# Minibinder changes against aspartate 1-decarboxylase

The target is aspartate 1-decarboxylase.

Target sequence: MLISVLKSKISYATVTGKDLFYVGSITIDSEIMKQANIIENEKVQVVNLNNGERLETYVIKGEPNSKTIALNGPAARRCEIGDQLFIISYAQVDPTRENIKPKLVDLKTGD

Starting binder sequence: GNDDDEELNFAEYLRIAIEVVEEMADFFREKLESGNFSSERQRRNMEQAYQEFAAQLEALRRLQQ

Here is the predicted structure of the unmutated complex.
């Protein structure tokens, strides 16, 4: 039996941009994607810590080391630049057959 | 047993996942307890976020049994 489990979480990502007139997506710095084991077109849950908005969308690869976190399309109306996010990916796994290790990336700390 | 790949069995995964989801639920619970909201929509959003993560947390804890 497959269950939905935490695969990856990016914590305290800061919104750096928004584009209302683009396809619904979240653009993420590709180096952050690599650290979090998230690939382009993966579905993620986005949780806005400032206003409580929650949505699901698909990841678009952003420029590496740009720190870009941009919400596009309808998601752009649910954020302001500077808002902080949790970005969460889930996987469907059979717990009797698979060992999994969540990939946790915390962007809040410089320390 | 051998050296490295079996230290993240499902029980250890659950412990980590519970800690992560608990942190998320606690974040929104604390926001709700503060009573400091810019709108009724914001309050409802925070409550829905809390309920979702609290339900996830409960489900994860049941898997530990």
């Amino acid at each position: 039996m497959l269950i939905s489990v935490l695969k990856s979480k990016i914590s305290y990502a800061t919104v750096t941009g928004k584009d209302l007139f683009y396809v619904g997506s979240i653009t993420i710095d590709s180096e952050i994607m690599k650290q979090a084991n998230i690939i382009e077109n993966e579905k993620v849950q986005v949780v806005n810590l400032n206003n409580g908005e929650r949505l699901e969308t698909y990841v678009i690869k952003g420029e590496p080391n740009s720190k870009t976190i941009a919400l596009n399309g309808p998601a752009a109306r649910r954020c302001e630049i500077g808002d902080q996010l949790f970005i969460i990916s889930y996987a469907q796994v059979d717990p009797t057959r698979e060992n999994i290790k969540p990939k946790l990336v915390d962007l809040k700390t410089g320390d | 047993g051998n050296d490295d790949d079996e230290e993240l069995n499902f029980a250890e995964y659950l412990r980590i996942a519970i800690e992560v989801v608990e942190e998320m639920a606690d974040f929104f619970r604390e926001k709700l307890e503060s009573g400091n909201f810019s709108s009724e929509r914001q309050r409802r959003n925070m409550e829905q976020a809390y309920q979702e993560f609290a339900a996830q947390l409960e489900a994860l804890r049941r898997l530990q049994q």

None of these binders has been made or assayed; all structures and binding effects are computed predictions.

## 1. Met46Phe

Met46, on binder helix 2, rests against target Asn51 and Gly52. On this prediction, Met46Phe would make binding stronger. Phenylalanine keeps both contacts and also reaches target Asn50, probably because its broad ring covers more of this loop. The change is carried forward.

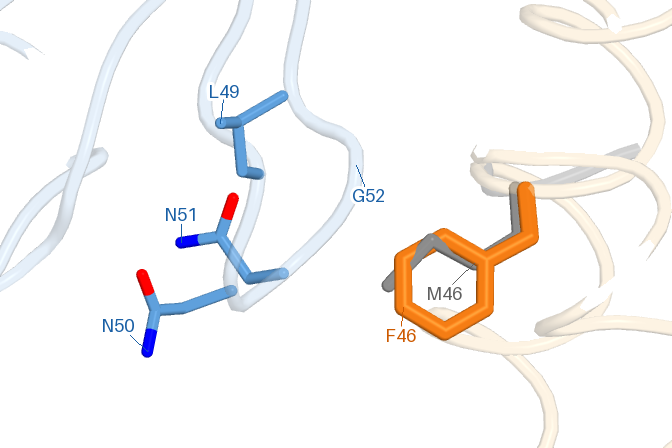
Met46Phe beside target Leu49, Asn50, Asn51 and Gly52, with the old side chain gray, the new one orange and target residues blue. Each close-up shows one of several predicted models, with close polar atoms joined by dashes; the text follows the consensus of the predictions, so the two can differ.

## 2. Phe10Met and Lys31Ala

On binder helix 1, Phe10 sits against target Ile3 and Pro95, while Lys31 grazes target Leu49. I'd call this pair a predicted loser for binding. Met10 only brushes target Ile3, Pro95 and Ile100, and Ala31 has no lasting contact. Elsewhere, binder Ala49 settles against target Arg54, and binder Glu52 loses a hydrogen bond to target Gln45. Looser hydrophobic packing at position 10 is a plausible cause, though neither change is tested alone. Both are dropped.

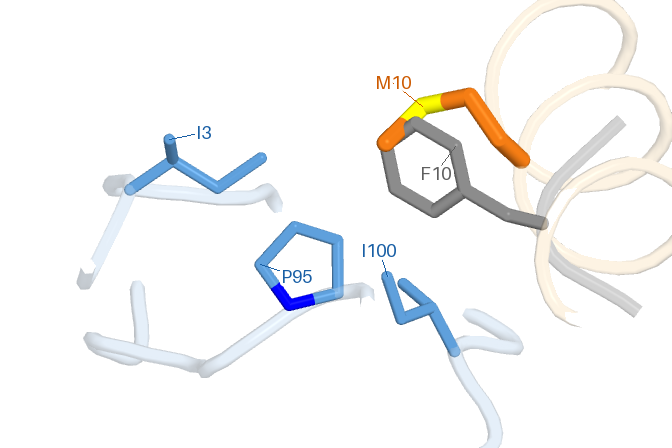
Phe10Met beside target Ile3, Pro95 and Ile100.

## 3. Asn9Ser

Asn9, on binder helix 1, lightly touches Asn99 in a target loop. For Asn9Ser, relative to the best design so far, predicted binding is essentially unchanged. Serine has no regular partner on the target, suggesting that the original contact contributes little. Asn9 stays.

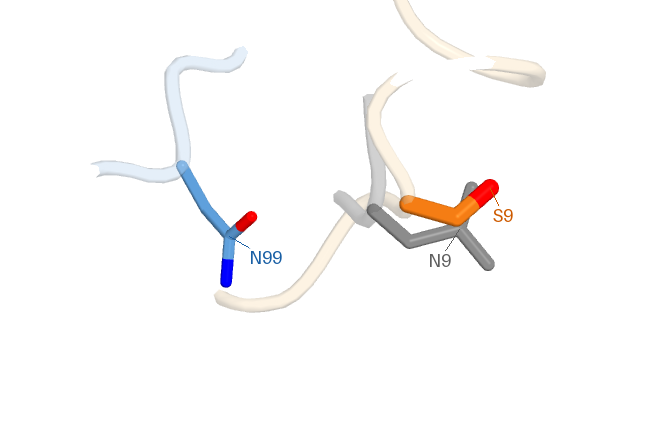
Asn9Ser beside target Asn99.

## 4. Phe46Leu and Leu63Phe

On binder helix 2, Phe46 covers target Asn50, Asn51 and Gly52, and Leu63 just reaches target Ile3. This mutant, compared with the best design so far, is predicted to reduce affinity. Leu46 retains only Asn51, and Phe63 makes no consistent contact. Binder Ala49 gains packing against target Arg54, but binder Arg41 loses its salt bridge to target Glu53, and binder Glu52 its hydrogen bond to target Gln45. Reduced loop coverage would fit the first mutant, although Phe63 may contribute. Neither change is kept.

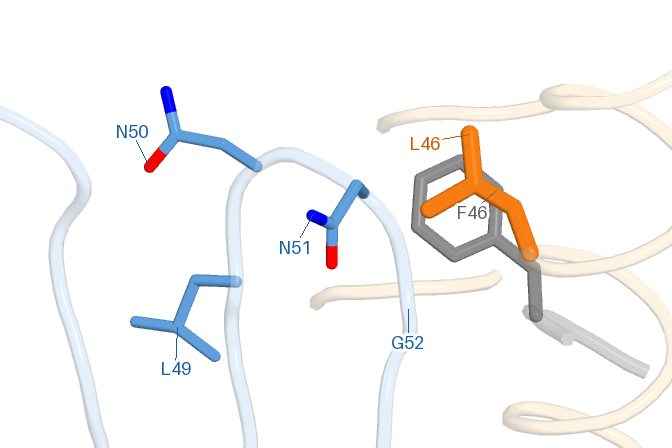
Phe46Leu beside target Leu49, Asn50, Asn51 and Gly52.

## 5. Asn45Arg and Gln48Trp

Asn45, on binder helix 2, lies against target Gly52 and hydrogen-bonds to the target's Asn51 backbone and Glu53. Binder Gln48, one turn along, hydrogen-bonds to target Arg54. With both changes introduced, modelled affinity falls sharply. Arg45 contacts Gly52 and Glu53, forming a salt bridge with the latter, while Trp48 merely skims Arg54. The new charge pair apparently cannot make up for the lost hydrogen bonds, but each change's share is unknown. Both are discarded.

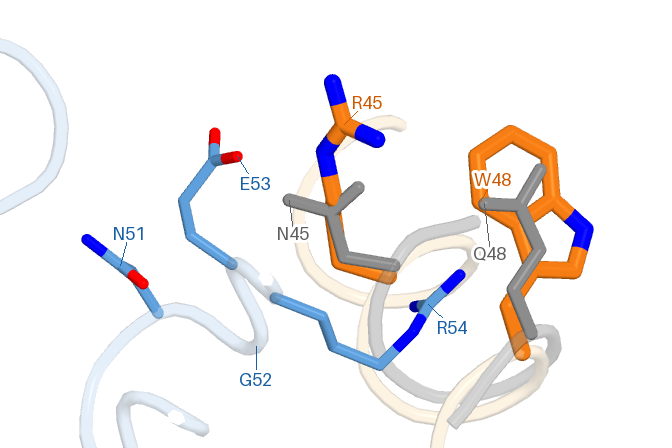
Asn45Arg and Gln48Trp beside target Asn51, Gly52, Glu53 and Arg54.

## 6. Asn45Met and Phe53Leu

Binder Asn45 engages target Asn51, Gly52 and Glu53, while Phe53, further along helix 2, meets the target strand residues Val47 and Ile88. Together, these changes are expected to lower affinity greatly. The binder cannot be placed reliably on the target, so there are no new contacts to interpret. Methionine lacks asparagine's hydrogen-bonding amide, and leucine offers less surface than phenylalanine; either could matter. The mutant is set aside.

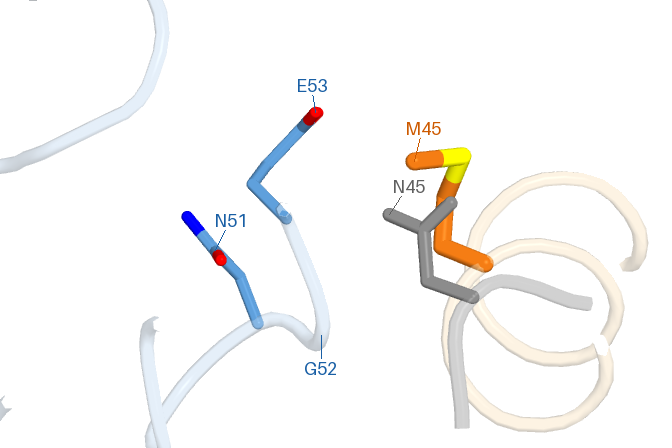
Asn45Met with target Asn51, Gly52 and Glu53.

## 7. Asp3Ser and Ala49Asn

Asp3, in a binder loop, has no lasting target contact, and Ala49 on helix 2 only grazes target Arg54. On this prediction, the two changes would strengthen binding. Ser3 also stays off the target, whereas Asn49 lies against Arg54 and hydrogen-bonds to it and to the target's Gly52 backbone. Binder Glu52 trades its salt bridge with Arg54 for packing and loses its bond to target Gln45, while binder Phe53 loses target Val47. The new amide's hydrogen bonds are the likeliest source of the gain, though Asn49 is not tested alone. Both changes join Phe46 in the best design so far.

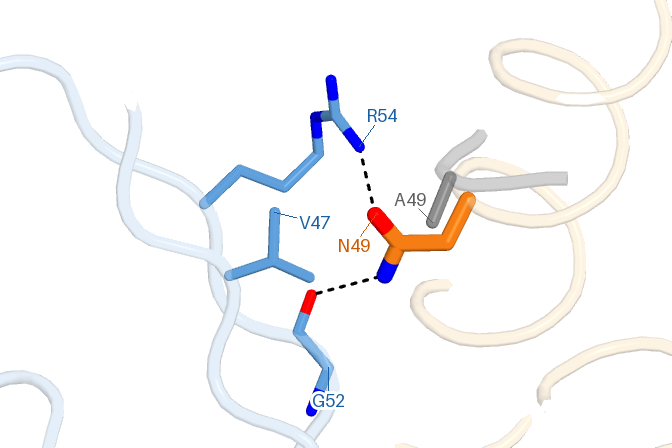
Ala49Asn beside target Val47, Gly52 and Arg54.

## 8. Asn45Tyr

Binder Asn45 still rests on target Gly52 and bonds to the target's Asn51 backbone and Glu53. I'd call Asn45Tyr a heavy loser for predicted binding. Tyrosine leans on Gly52 and Glu53 but makes neither hydrogen bond, and binder Ile16 loses contact with target Pro102. This single change suggests that the site needs asparagine's compact amide, which also fits the arginine and methionine mutants. Asn45 stays.

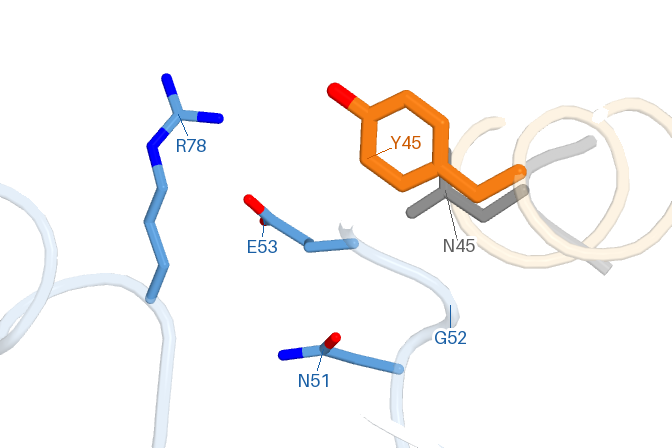
Asn45Tyr beside target Asn51, Gly52, Glu53 and Arg78.

## 9. Asn9Ala and Val20Gln

In the best design so far, binder Asn9 touches and hydrogen-bonds to target Asn99. Val20, also on helix 1, sits against target Leu6, Lys9 and Leu104. For this mutant, predicted binding remains about the same. Ala9 brushes target Asn99 and Ile100, while Gln20 keeps valine's partners and adds a hydrogen bond to Lys9. Both positions may be tolerant, or a loss and a gain may cancel. Neither change is adopted.

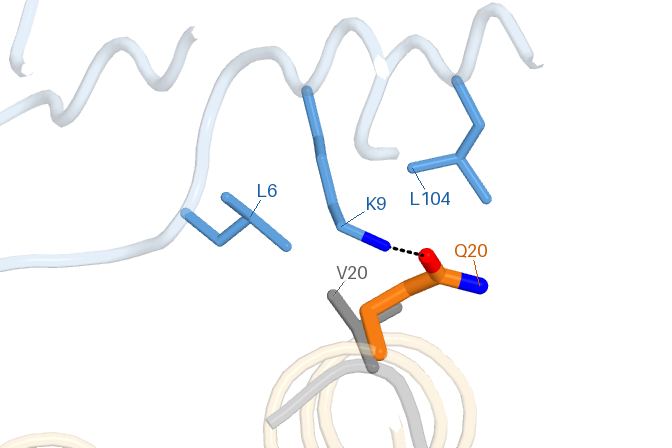
Val20Gln beside target Leu6, Lys9 and Leu104.

## 10. Val20Ile and Phe28Ile

On binder helix 1, Val20 contacts target Leu6, Lys9 and Leu104, and Phe28 covers target Val47 and Leu49. Compared with the best design so far, the pair is predicted to reduce affinity substantially. Ile20 adds target Pro102 to valine's contacts, and binder Phe46 picks up Leu49, but Ile28 no longer engages the target. The shorter, branched side chain probably cannot reach this hydrophobic patch, although an effect of Ile20 cannot be excluded. Both changes are dropped.

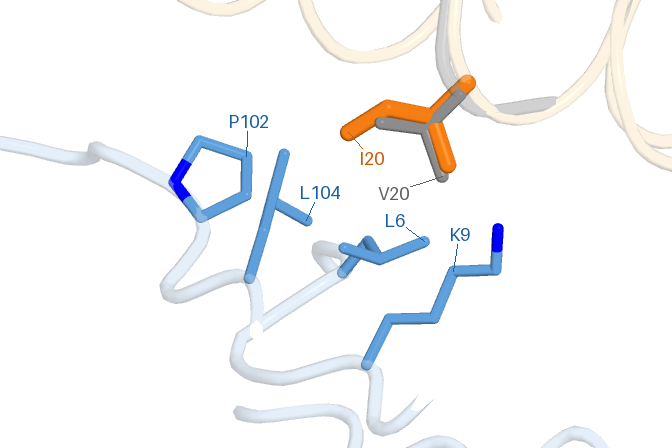
Val20Ile beside target Leu6, Lys9, Pro102 and Leu104.

## 11. Glu7Thr and Leu8Val

Glu7 and Leu8, early in binder helix 1, make no persistent target contact in the best design so far. With both changes introduced, computed affinity holds roughly steady. Thr7 meets target Asn99 and Ile100, Val8 meets target Lys101, and binder Tyr13 gains packing against target Leu6. The added contacts do not explain the flat result. Neither change is retained.

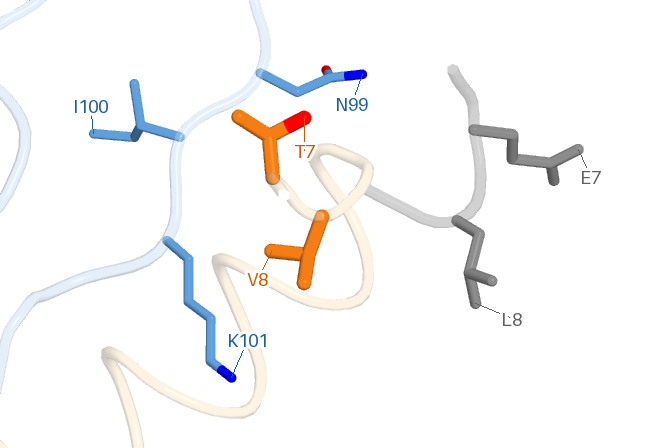
Leu8Val and Glu7Thr beside target Asn99, Ile100 and Lys101, with the old binder overlaid on the new pose.

## 12. Val20Glu and Asn49Gln

Binder Val20 touches target Leu6, Lys9 and Leu104, and binder Asn49 bonds to the target's Gly52 backbone and Arg54. These changes are expected to leave affinity largely intact. Glu20 keeps the packing and forms a salt bridge with Lys9, while Gln49 preserves both hydrogen bonds and reaches target Val47. Binder Phe27 gains target Tyr12 and Phe86, binder Phe28 also gains Phe86, and binder Glu52 loses its packing against Arg54. Either amide seems to serve at position 49, and the extra contacts bring no evident benefit. Val20 and Asn49 remain.

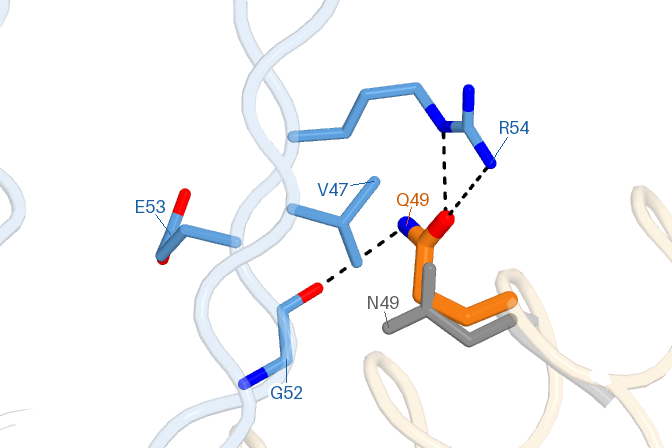
Asn49Gln beside target Val47, Gly52, Glu53 and Arg54.

## 13. Gln42Leu

Gln42, on binder helix 2, hydrogen-bonds to the backbone of target Asn50 and rests against target Asn51. On this prediction, Gln42Leu would make binding weaker. Leucine keeps the Asn51 contact, but its hydrocarbon side chain cannot make the hydrogen bond, which probably accounts for the loss. Gln42 stays.

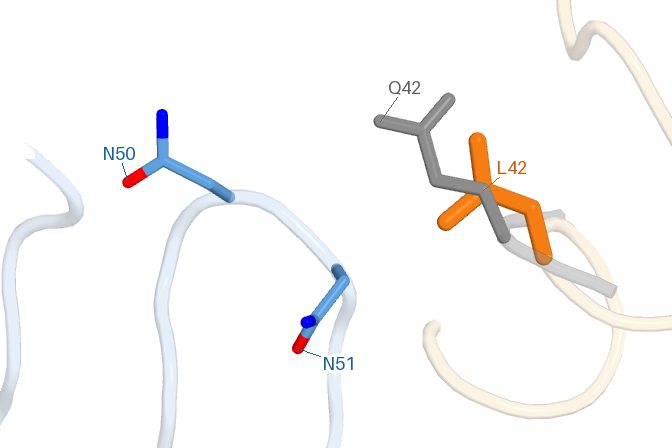
Gln42Leu beside target Asn50 and Asn51.

## 14. Phe27Tyr and Phe28Trp

On binder helix 1, both phenylalanines lie against target Leu49, and Phe28 also touches target Val47. I'd call the pair a loser for predicted binding, by a wide margin. The old contacts survive, Tyr27 adds a hydrogen bond to the Leu49 backbone, and Trp28 reaches target Gly52, so contacts alone do not explain the result. Extra bulk or buried polar groups may suit this hydrophobic patch poorly. Both changes are discarded.

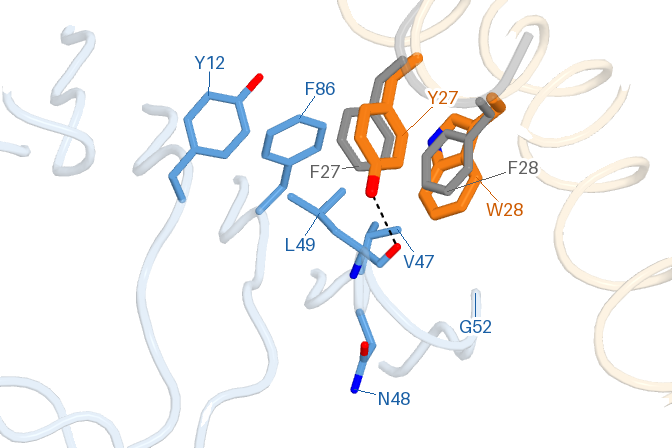
Phe28Trp and Phe27Tyr beside target Tyr12, Val47, Asn48, Leu49, Gly52 and Phe86.

## 15. Val20Ala

Binder Val20 sits against the target strand residues Leu6, Lys9 and Leu104. For Val20Ala, relative to the best design so far, modelled binding is about unchanged. Alanine retains only Leu104. Binder Phe27 gains target Tyr12 and Phe86, while binder Glu23 comes near the like-charged target Asp106. Valine's extra packing appears dispensable, though the shifts elsewhere may mask a cost. Val20 is kept.

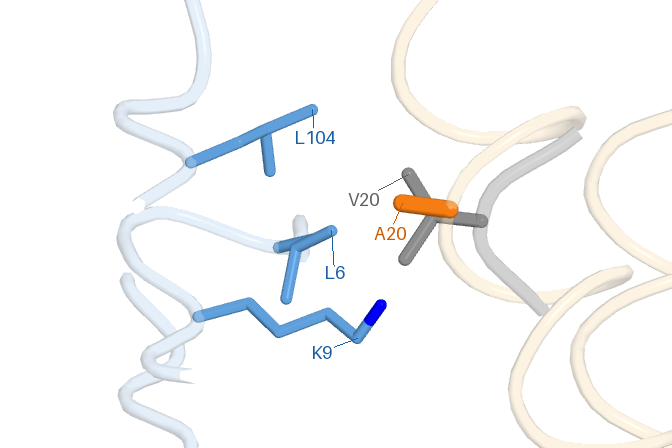
Val20Ala beside target Leu6, Lys9 and Leu104.

## 16. Tyr13Ala and Gln42Ala

Tyr13, on binder helix 1, nestles against target Val5, Ile100 and Pro102 and hydrogen-bonds to the target's Leu6 backbone. Binder Gln42 bonds to the target's Asn50 backbone and touches Asn51. These changes are expected to lower affinity. Ala13 only skims target Asn99 through Pro102, and Ala42 keeps just Asn51, although binder Glu52 regains its salt bridge with target Arg54. Losing the ring and both backbone bonds probably explains the decline, but the two changes cannot be separated. Neither is carried forward.

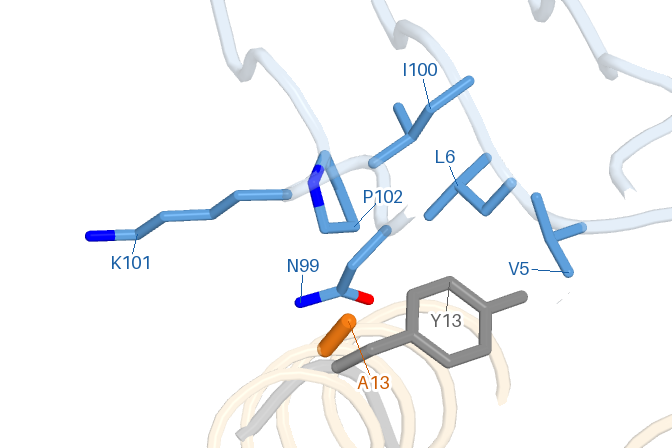
Tyr13Ala beside target Val5, Leu6, Asn99, Ile100, Lys101 and Pro102.

## The resulting design

The best design overall is mutant 7, which carries Asp3Ser, Met46Phe and Ala49Asn. It is predicted to bind far better than the starting binder, and its interface is modelled with confidence.

Final binder sequence: GNSDDEELNFAEYLRIAIEVVEEMADFFREKLESGNFSSERQRRNFEQNYQEFAAQLEALRRLQQ

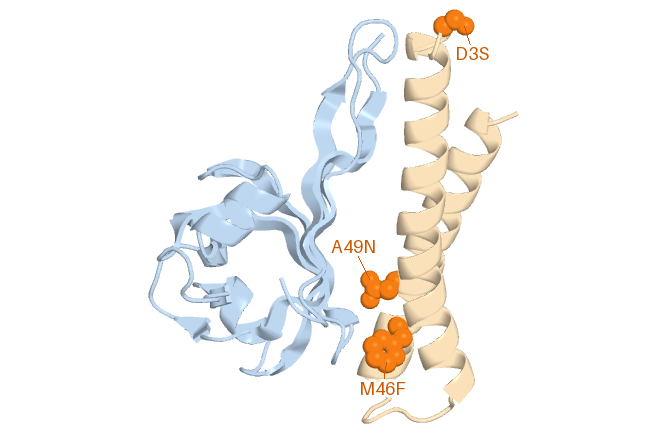
The final complex, with the target pale blue, the binder pale orange and the side chains changed by Asp3Ser, Met46Phe and Ala49Asn as orange spheres.

## What this target wants from a binder

Along target Asn50 to Arg54, the predictions favor amides on binder helix 2 that hydrogen-bond to the target backbone: Gln42, Asn45, and asparagine or glutamine at 49. They also favor phenylalanine at 46 to cover the target loop. The evidence is most direct at positions 42, 45 and 46, each changed alone.

On binder helix 1, the predictions favor aromatic packing: Phe10 against target Ile3 and Pro95, Tyr13 against target Val5, Ile100 and Pro102, and Phe27 and Phe28 around target Leu49. These preferences rest on paired changes and are less certain. Binder positions 7 to 9 appear tolerant, and position 20 accepts valine, alanine, glutamine or glutamate.

The predictions argue against trading backbone hydrogen bonds for bulk or charge, especially at binder position 45, and against either shrinking or enlarging Phe28. Added contacts alone are a poor guide to predicted affinity.